# Swapping side chains in a minibinder for 2-C-methyl-D-erythritol 4-phosphate cytidylyltransferase

The target is 2-C-methyl-D-erythritol 4-phosphate cytidylyltransferase from an Acholeplasmataceae bacterium.

Target sequence: MFDVVLLMAGRGTRTGLDYNKVLYKINNKPIFRYSLDTFLEIEECNRIVLVINPEEEAEIKSLISDVNLKKIKIVSGGNMRQDSVYNGIIECNSEVALIHDAARPLITKGIILNVYRKTLVYSAAVTAIKTIDTIKELRDGKLITLDREKLYNIQTPQGVNLDKFKNAHLKAKDEKFYSTDDVSLLEKYYNISPTIVEGSIYNFKVTTSFDLEIMKKLLEE

Starting binder sequence: QTAPEIARIIRRLEDLLADVERKYRAAKGRGENTDELEAQMRTARKSIRQRKILRDEQRARERQ

Predicted complex (target, then binder):
């Protein structure tokens, strides 16, 4: 069994220019519902923790009114992604937790289950795809072309051993350490490097209004 | 996902790119800022390239 932390909160503030795209509807279905419904179909999925902006709670509850809420918990996000992840995982109680961006609607059951199974064996797993762009490192004023065969773009879900990850978060809070990569806390405090699970080019994150236009084209019948 | 299904998605994305390119040319002709349209073209082109690679890999598998 695994629990899910579904990240749906913005950066803690909203502006007139930055509305929460996970609430946008494609085919009369909000972006966040695509991945939520996929997790709900998985028997191994125990609890789903929705980490939200509290100002959006009433809207989000109306958008899940058709769902059996037995598995669902709702919590508020924090100031940073690391805080939002922590607020989610403290509501979890399974052996494994998966951390997923609600802005990645096209995640598949196959990838989810692969992340879960690899996490059971290796204590951490990340969804990733090989980089298709040429990547260069600036080193001593020179551009060095990196070997793309060794480079990956990281996606979600990211799978973690729940107890170790909770403890790593507590240690990070005590040290006031903030990382941009959630799973890196397991490397820092437990010397655990995540294993890679093959992702999909369809599992991209919707971050701009134009990403919504791309997504619409992917979802046309 | 079959190679023909991927090809249909590519055509839809190519139509979207053509629309953005038309908007870019019009805005450029009027001397307007084109930074956002240029970013949109880059995004669409990358999405098309990714799927052409996937389509070609899938075609190879379907011939085995």
């Amino acid at each position: 069994m695994f629990d899910v932390v579904l990240l749906m909160a913005g950066r803690g503030t909203r502006t007139g220019l930055d509305y929460n795209k996970v609430l946008y509807k494609i085919n009369n279905k909000p972006i966040f519902r695509y991945s939520l419904d996929t997790f709900l179909e998985i028997e191994e999925c125990n609890r789903i923790v929705l980490v939200i902006n509290p100002e959006e709670e009433a809207e989000i509850k109306s958008l899940i009114s058709d769902v059996n809420l037995k598995k669902i918990k709702i919590v508020s996000g924090g100031n940073m992604r690391q805080d939002s992840v922590y607020n989610g995982i403290i509501e979890c109680n399974s052996e494994v937790a998966l951390i997923h961006d609600a802005a990645r609607p096209l995640i598949t059951k196959g990838i989810i289950l692969n992340v879960y199974r690899k996490t059971l064996v290796y204590s951490a797993a990340v969804t990733a795809i090989k980089t298709i762009d040429t990547i260069k490192e600036l080193r001593d004023g020179k551009l060095i072309t990196l070997d793309r065969e060794k480079l990956y773009n990281i996606q979600t879900p990211q799978g973690v051993n729940l107890d170790k990850f909770k403890n790593a978060h507590l240690k990070a809070k005590d040290e006031k350490f903030y990382s941009t990569d959630d799973v890196s806390l397991l490397e820092k405090y437990y010397n655990i490097s995540p294993t890679i699970v093959e992702g999909s080019i369809y599992n991209f994150k919707v971050t701009t209004s134009f990403d919504l236009e791309i997504m619409k084209k992917l979802l046309e019948e | 996902q079959t190679a023909p299904e991927i090809a249909r998605i590519i055509r839809r994305l190519e139509d979207l790119l053509a629309d953005v390119e038309r908007k870019y040319r019009a805005a450029k002709g009027r001397g307007e800022n084109t930074d956002e349209l240029e970013a949109q073209m880059r995004t669409a082109r990358k999405s098309i390239r990714q799927r052409k690679i996937l389509r070609d890999e899938q075609r190879a598998r379907e011939r085995q």

All structures here are computer models, and every effect on binding is predicted from them rather than measured.

## 1. Leu54→His

Each design is compared with the reference, the best binder so far, which at first is the starting sequence. Leu54, in the binder's second helix, rests against target Ile201. Placed in the reference, Leu54→His shifts predicted binding favorably.

His54 keeps the contact with Ile201 and also reaches target Tyr202. Its flat, partly polar ring probably suits the tyrosine better than leucine does. The swap is carried forward.

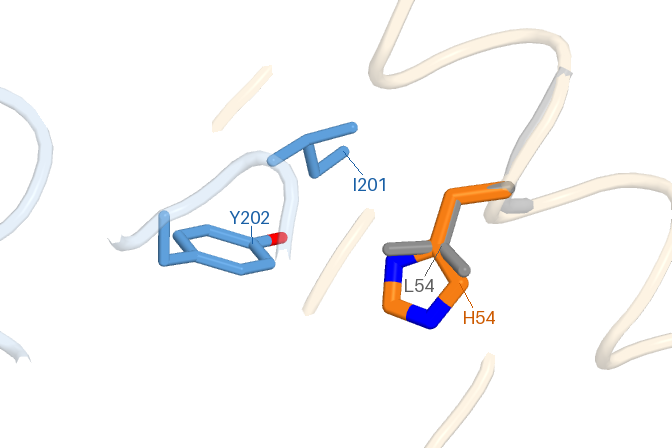
Leu54→His beside target Ile201 and Tyr202, with the old side chain in gray, the new one in orange and the target's residues in blue. Each close-up shows one of several predicted models, with close polar atoms joined by dashes; some don't hold up in repeat predictions, and the text doesn't count them.

## 2. Ser47→Phe

Binder Ser47, in helix 2, only grazes target Ile214. When the Ser47→Phe design is examined for binding, the predicted result is a gain over the reference.

Phe47 lies against target Phe204 and Ile214. A small hydroxyl side chain offers little to these nonpolar residues, so the gain likely comes from covering hydrophobic surface that serine leaves open. The reference now carries His54 and Phe47.

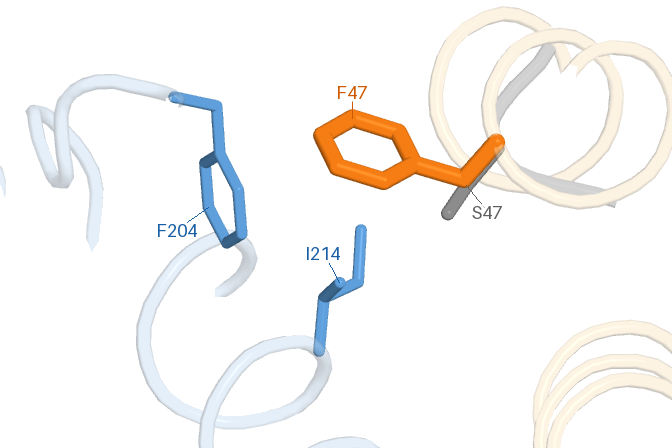
Ser47→Phe with target Phe204 and Ile214.

## 3. Ala44→Asp

Consider Ala44→Asp, at a helix 2 position whose methyl group sits against target Phe210. Relative to the reference, the predicted affinity is sharply lowered.

The design cannot be placed reliably on the target, so its contacts are unknown. A plausible explanation is that a carboxylate pressed against an aromatic ring must shed water without gaining a polar partner. Ala44 stays.

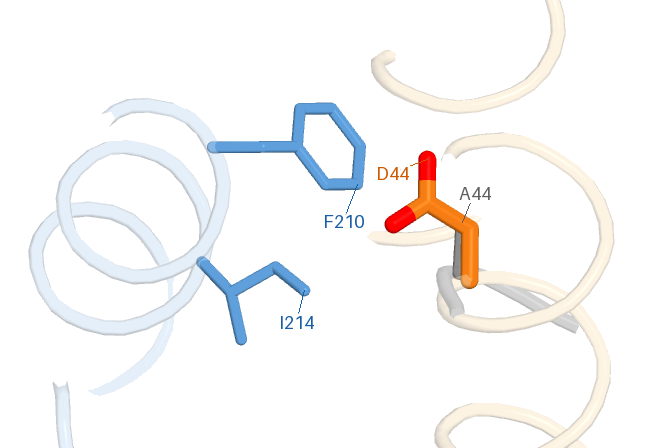
Ala44→Asp laid onto the pose of the reference, near target Phe210 and Ile214.

## 4. Arg51→Val

Arg51, in helix 2, donates a hydrogen bond to the backbone of target Ile201 and lies along both that residue and Tyr202. In terms of predicted binding, Arg51→Val is an improvement over the reference.

Val51 touches only Ile201, but other contacts change too. Binder Ile9 now meets target Leu218, binder Lys46 meets target Ile132, and binder Phe47 meets target Tyr202. Meanwhile, binder Gln1 loses its hydrogen bond to that tyrosine, and binder Leu13 eases away from target Lys217. The compact valine may let neighboring side chains settle closer, repaying the lost hydrogen bonds. Val51 joins His54 and Phe47 in the reference.

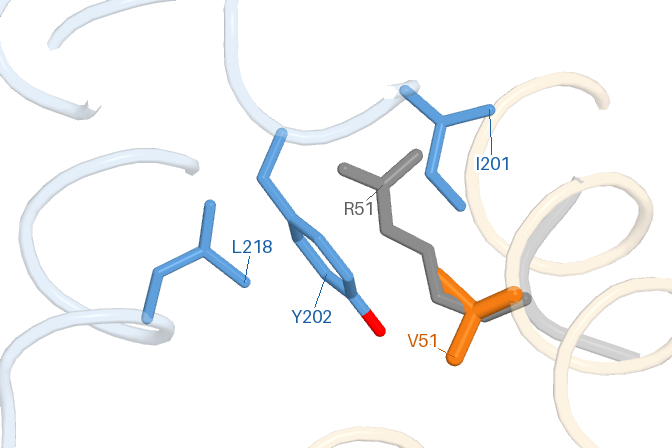
Arg51→Val with target Ile201, Tyr202 and Leu218.

## 5. Gln50→Trp

Gln50, in helix 2, contacts target Ile132 and Ile201. With Gln50→Trp, modelled binding suffers.

Trp50 keeps both contacts and adds target Ile129, while binder Phe47 gains target Ile201. However, binder Ile9 parts from target Leu218, and binder His54 no longer leans on target Tyr202. Making room for the bulky indole seems to cost more elsewhere than it earns locally. The reference keeps Gln50.

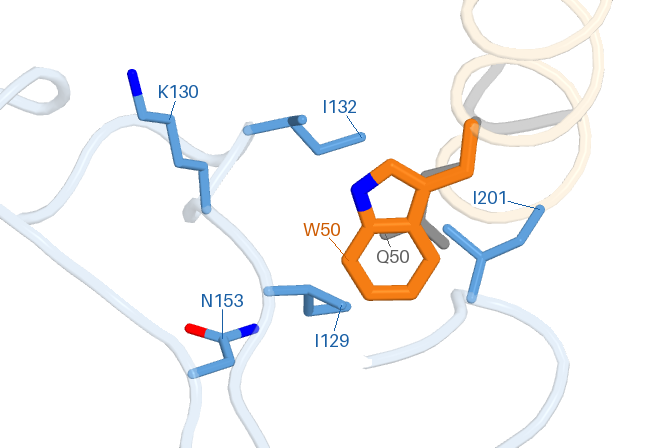
Gln50→Trp among target residues including Ile129, Ile132 and Ile201.

## 6. Arg49→Glu

Arg49, in helix 2, forms a salt bridge with target Asp133. If Arg49→Glu is introduced, the predicted verdict for binding is essentially no change.

Glu49 has no lasting contact with the target, and binder Leu13 regains its contact with target Lys217. The salt bridge may be worth little, as is common for ion pairs exposed to water, or the regained contact may offset its loss. The swap is not kept.

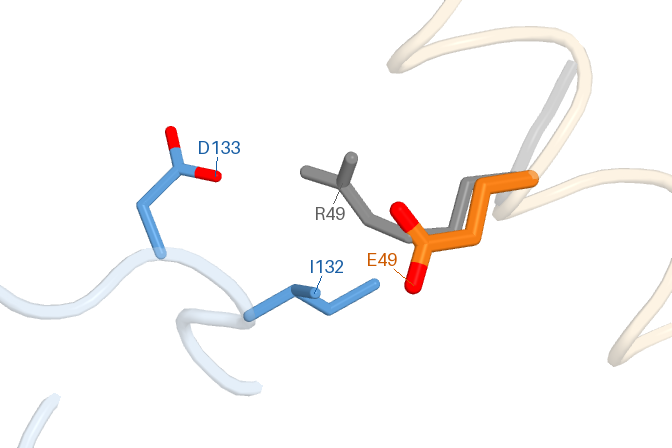
Arg49→Glu near target Ile132 and Asp133.

## 7. Lys28→Arg

Lys28, in the binder's first helix, makes no stable contact with the target. Placed in the reference, Lys28→Arg leaves predicted binding about where it was.

Arg28 finds no partner either. The swap preserves a positive charge away from the interface, which presumably gives the target nothing to respond to. Lys28 remains.

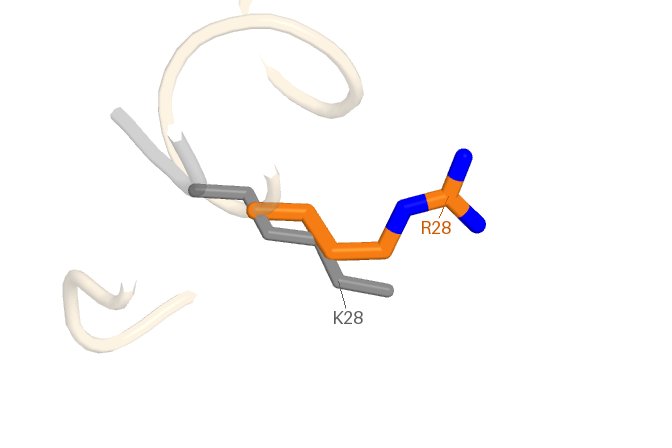
Lys28→Arg, with no target residue close enough to be drawn.

## 8. Arg63→Ala

Arg63 lies at the far end of helix 2 and does not engage the target. For the Arg63→Ala design, the computed result is approximate parity with the reference.

Ala63 is likewise out of contact, suggesting that neither the length nor the charge of this side chain matters much for binding. The reference is unchanged.

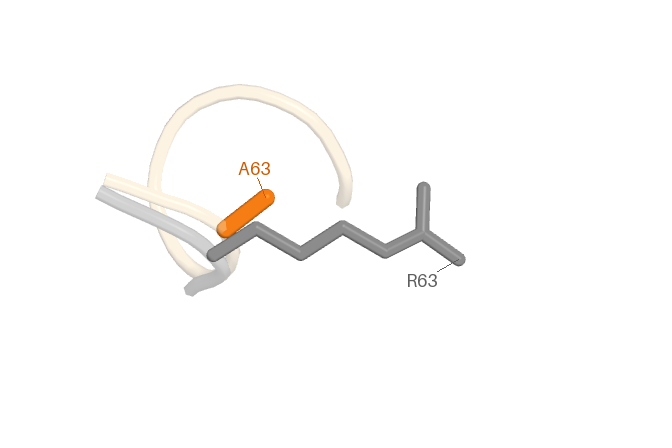
Arg63→Ala, shown without any target residue nearby.

## 9. Arg30→Ala

Consider Arg30→Ala, in helix 1, where the arginine has no regular partner on the target. Relative to the reference, the expected affinity is neither appreciably raised nor lowered.

Alanine adds no contact, and the charge it removes is probably too distant to influence the interface. Arg30 is retained.

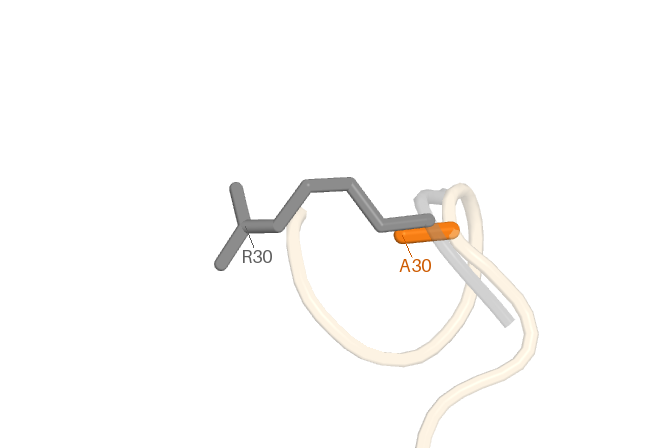
Arg30→Ala, with no target residue within drawing range.

## 10. Ala27→Ser

Ala27, also in helix 1, sits clear of the target. In terms of modelled binding, Ala27→Ser is neither a real gain nor a real loss.

The new hydroxyl forms no lasting interaction with the target. Serine generally favors a helix less than alanine does, but any such cost is not apparent here. The reference keeps Ala27.

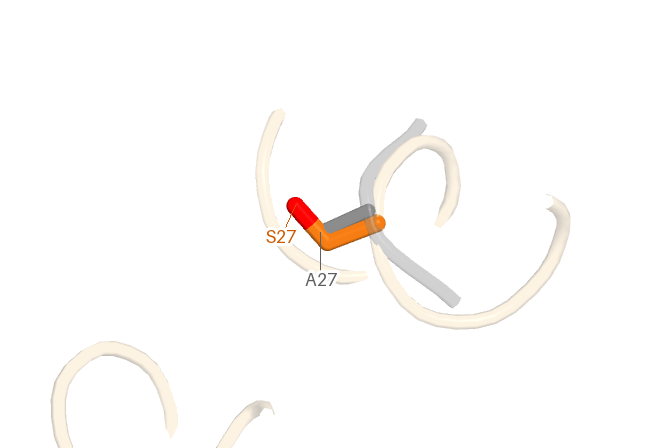
Ala27→Ser on the binder, with the target too distant to appear.

## 11. Asp35→Ala

Asp35, near the start of helix 2, has no persistent contact with the target. With Asp35→Ala, predicted binding is largely unaffected.

Ala35 also stays out of contact. Removing a negative charge away from the interface appears to matter as little as removing a positive one, and the swap is set aside.

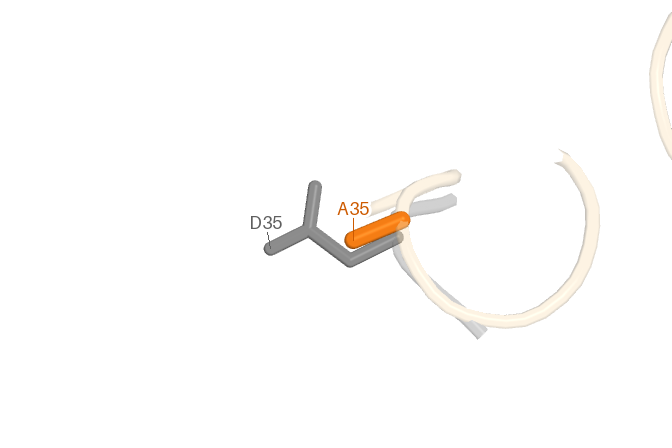
Asp35→Ala, with no target residue near enough to show.

## 12. Gln40→Arg

Gln40, in helix 2, rests on target Phe210. If Gln40→Arg is introduced, the forecast for binding is little or no change.

Arg40 still lies against Phe210 and adds a hydrogen bond to target Ser209. That bond may only repay the cost of displacing water and ordering a long, flexible side chain. Gln40 stays.

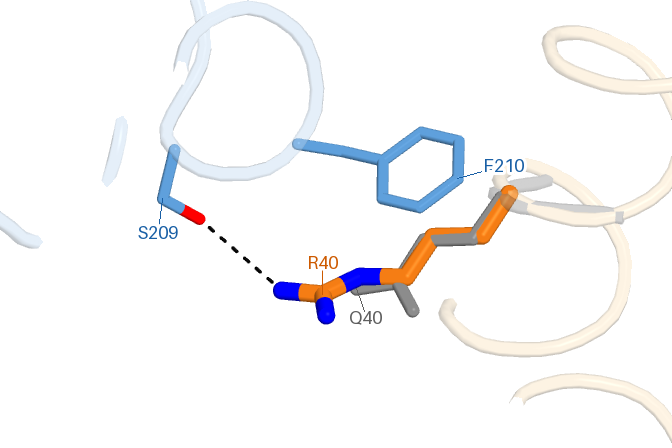
Arg replacing Gln40 beside target Ser209 and Phe210.

## 13. Lys46→Glu

Lys46, in helix 2, lies against target Ile132 and Asp133 and forms a salt bridge with the latter. Placed in the reference, Lys46→Glu leaves computed binding roughly where it was.

Glu46 gives up these interactions and brings a negative charge close to Asp133. The contacts would suggest a penalty, so they do not explain the result. Lys46 is retained.

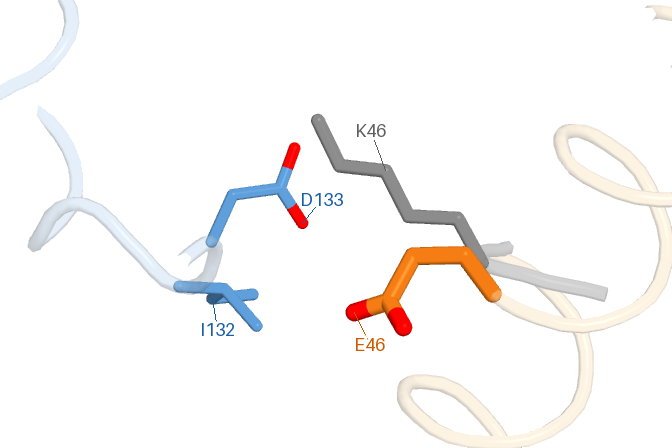
Lys46→Glu with target Ile132 and Asp133.

## 14. Arg12→Ser

Arg12, in helix 1, hydrogen-bonds to the backbone of target Lys217, Glu220 and Glu221. It also lies against the first two and forms a salt bridge with Glu220. When the Arg12→Ser design is examined, predicted binding is about level with the reference.

Ser12 still touches Lys217 and makes a hydrogen bond to Glu220. One helical turn away, binder Arg8 now bonds to the backbone of target Lys217 and Leu218 and rests against Glu220. This neighboring arginine appears to take over much of the lost role. The swap is not carried forward.

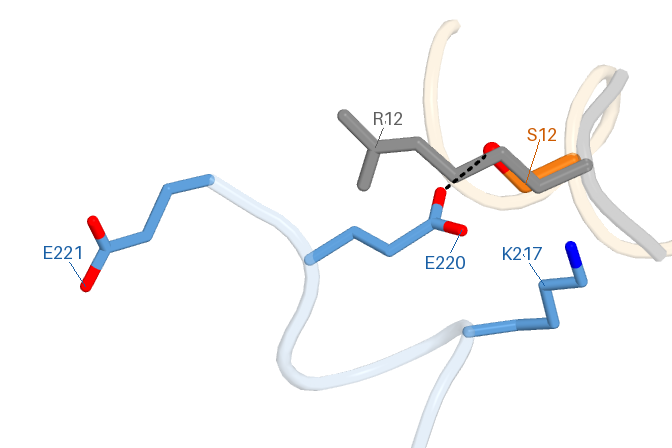
Arg12→Ser with target Lys217, Glu220 and Glu221.

## 15. Leu13→Tyr

Consider Leu13→Tyr, in helix 1, where the leucine only brushes target Ile214 and Lys217. Relative to the reference, the predicted affinity is greatly lowered.

Tyr13 makes fuller contact with both residues, but packing is lost along helix 2: between binder Lys46 and target Asp133, binder Phe47 and target Leu218, and binder His54 and target Tyr202. The larger ring may act as a wedge that shifts the binder, so a light contact need not mean there is room to spare. Leu13 stays.

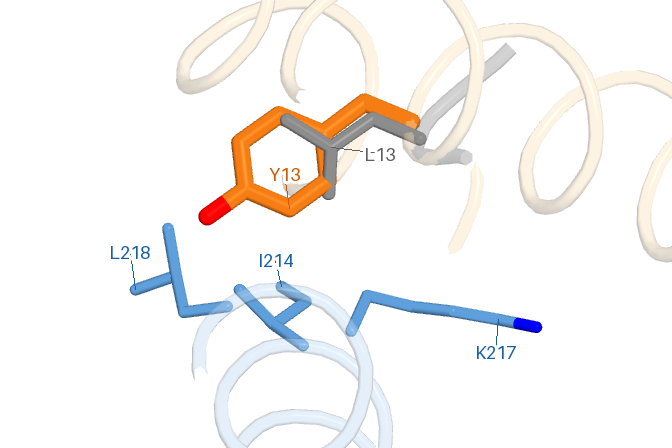
Leu13→Tyr with target Ile214, Lys217 and Leu218.

## 16. Leu16→Phe

Leu16, in helix 1, nestles among Phe210, Glu213, Ile214 and Lys217 on a target helix. In terms of predicted binding, Leu16→Phe is a large step backward from the reference.

Phe16 keeps three of these neighbors but loses Ile214. Binder Ile9 also loses target Leu218, and binder Arg12 no longer lies against target Lys217. Both side chains are hydrophobic, so shape is the likely cause: a rigid ring may not fit where the branched leucine does. Leu16 remains.

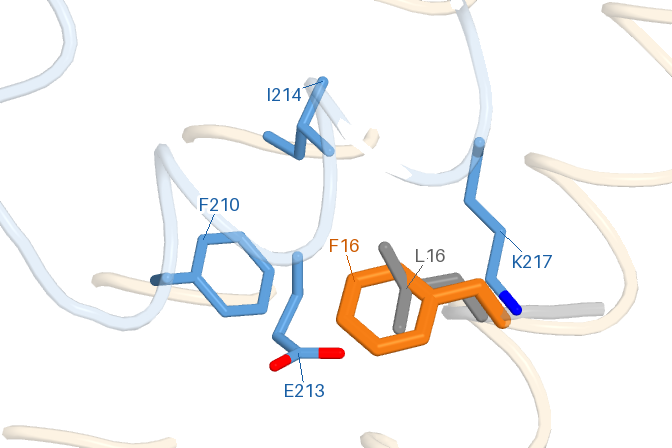
Leu16→Phe with target Phe210, Glu213, Ile214 and Lys217.

## 17. Arg49→Ile

This design returns to binder Arg49, the helix 2 residue paired with target Asp133. With Arg49→Ile, binding is predicted to suffer.

Ile49 makes no lasting contact with the target. The missing salt bridge is not a sufficient explanation, because glutamate also removes it without a clear penalty. Isoleucine brings no compensating contact elsewhere, and a β-branched, nonpolar residue may be less suited to this helical site, but the contacts do not settle the cause. Arg49 stays.

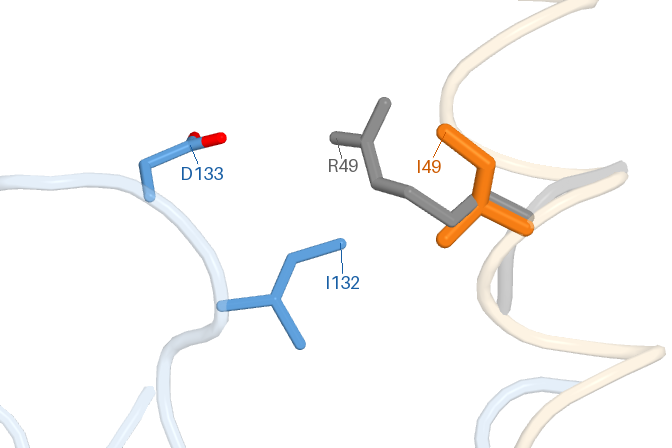
Arg49→Ile near target Ile132 and Asp133.

## 18. Phe47→Met

In the reference, Phe47 of helix 2 touches target Tyr202, Phe204, Ile214 and Leu218. If Phe47→Met is introduced, the predicted verdict for binding is no appreciable change.

Met47 keeps only Phe204 and Ile214, the same pair that phenylalanine covers on replacing serine. Covering these two with a sizable nonpolar group therefore seems more important than aromaticity. Phe47 is retained.

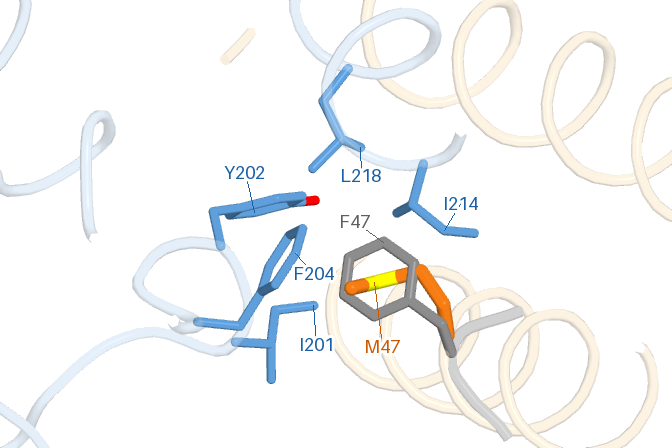
Phe47→Met with target Ile201, Tyr202, Phe204, Ile214 and Leu218.

## The final design

The best binder is design 4, which combines Leu54→His, Ser47→Phe and Arg51→Val, all on one face of helix 2. It is predicted to bind far better than the starting sequence, and its interface is modelled with confidence. In this model, His54 both rests against target Tyr202 and hydrogen-bonds to it.

Final binder sequence: QTAPEIARIIRRLEDLLADVERKYRAAKGRGENTDELEAQMRTARKFIRQVKIHRDEQRARERQ

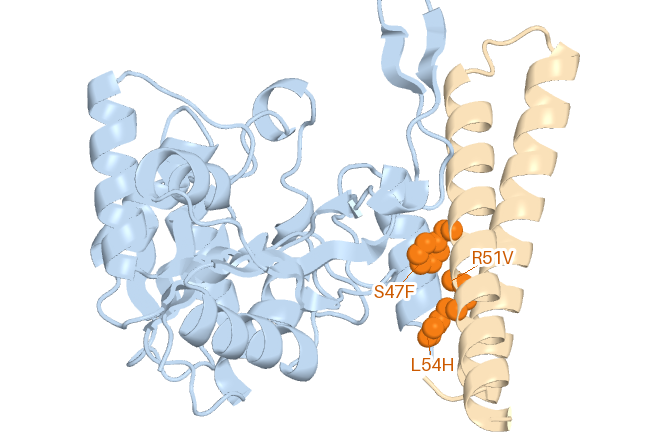
The whole final complex, with the target in pale blue, the binder in pale orange and the side chains that differ from the start as orange spheres.

## What this target wants from a binder

The predictions favor closely fitted nonpolar side chains over the target's Ile201, Tyr202, Phe204, Phe210, Ile214 and Leu218. On binder helix 2, this means a sizable hydrophobic residue at position 47 (phenylalanine or methionine) and valine rather than arginine at 51, with the more polar histidine at 54 beside target Tyr202. Alanine suits position 44, facing target Phe210. On helix 1, leucine is favored at both 13 and 16.

The polar contacts are more forgiving in the models. Binder positions 12, 40 and 46 each tolerate the one swap tried there, although tolerance at 12 may depend on Arg8. Position 49 accepts arginine or glutamate but fares worse with isoleucine. The swaps at 27, 28, 30, 35 and 63, away from the target, make little difference.

The predictions most strongly disfavor aspartate at binder position 44, tyrosine at 13 and phenylalanine at 16, with a smaller penalty for tryptophan at 50. They favor added bulk where it appears to fill open space, as at 47, and count against it where it displaces contacts the binder already makes.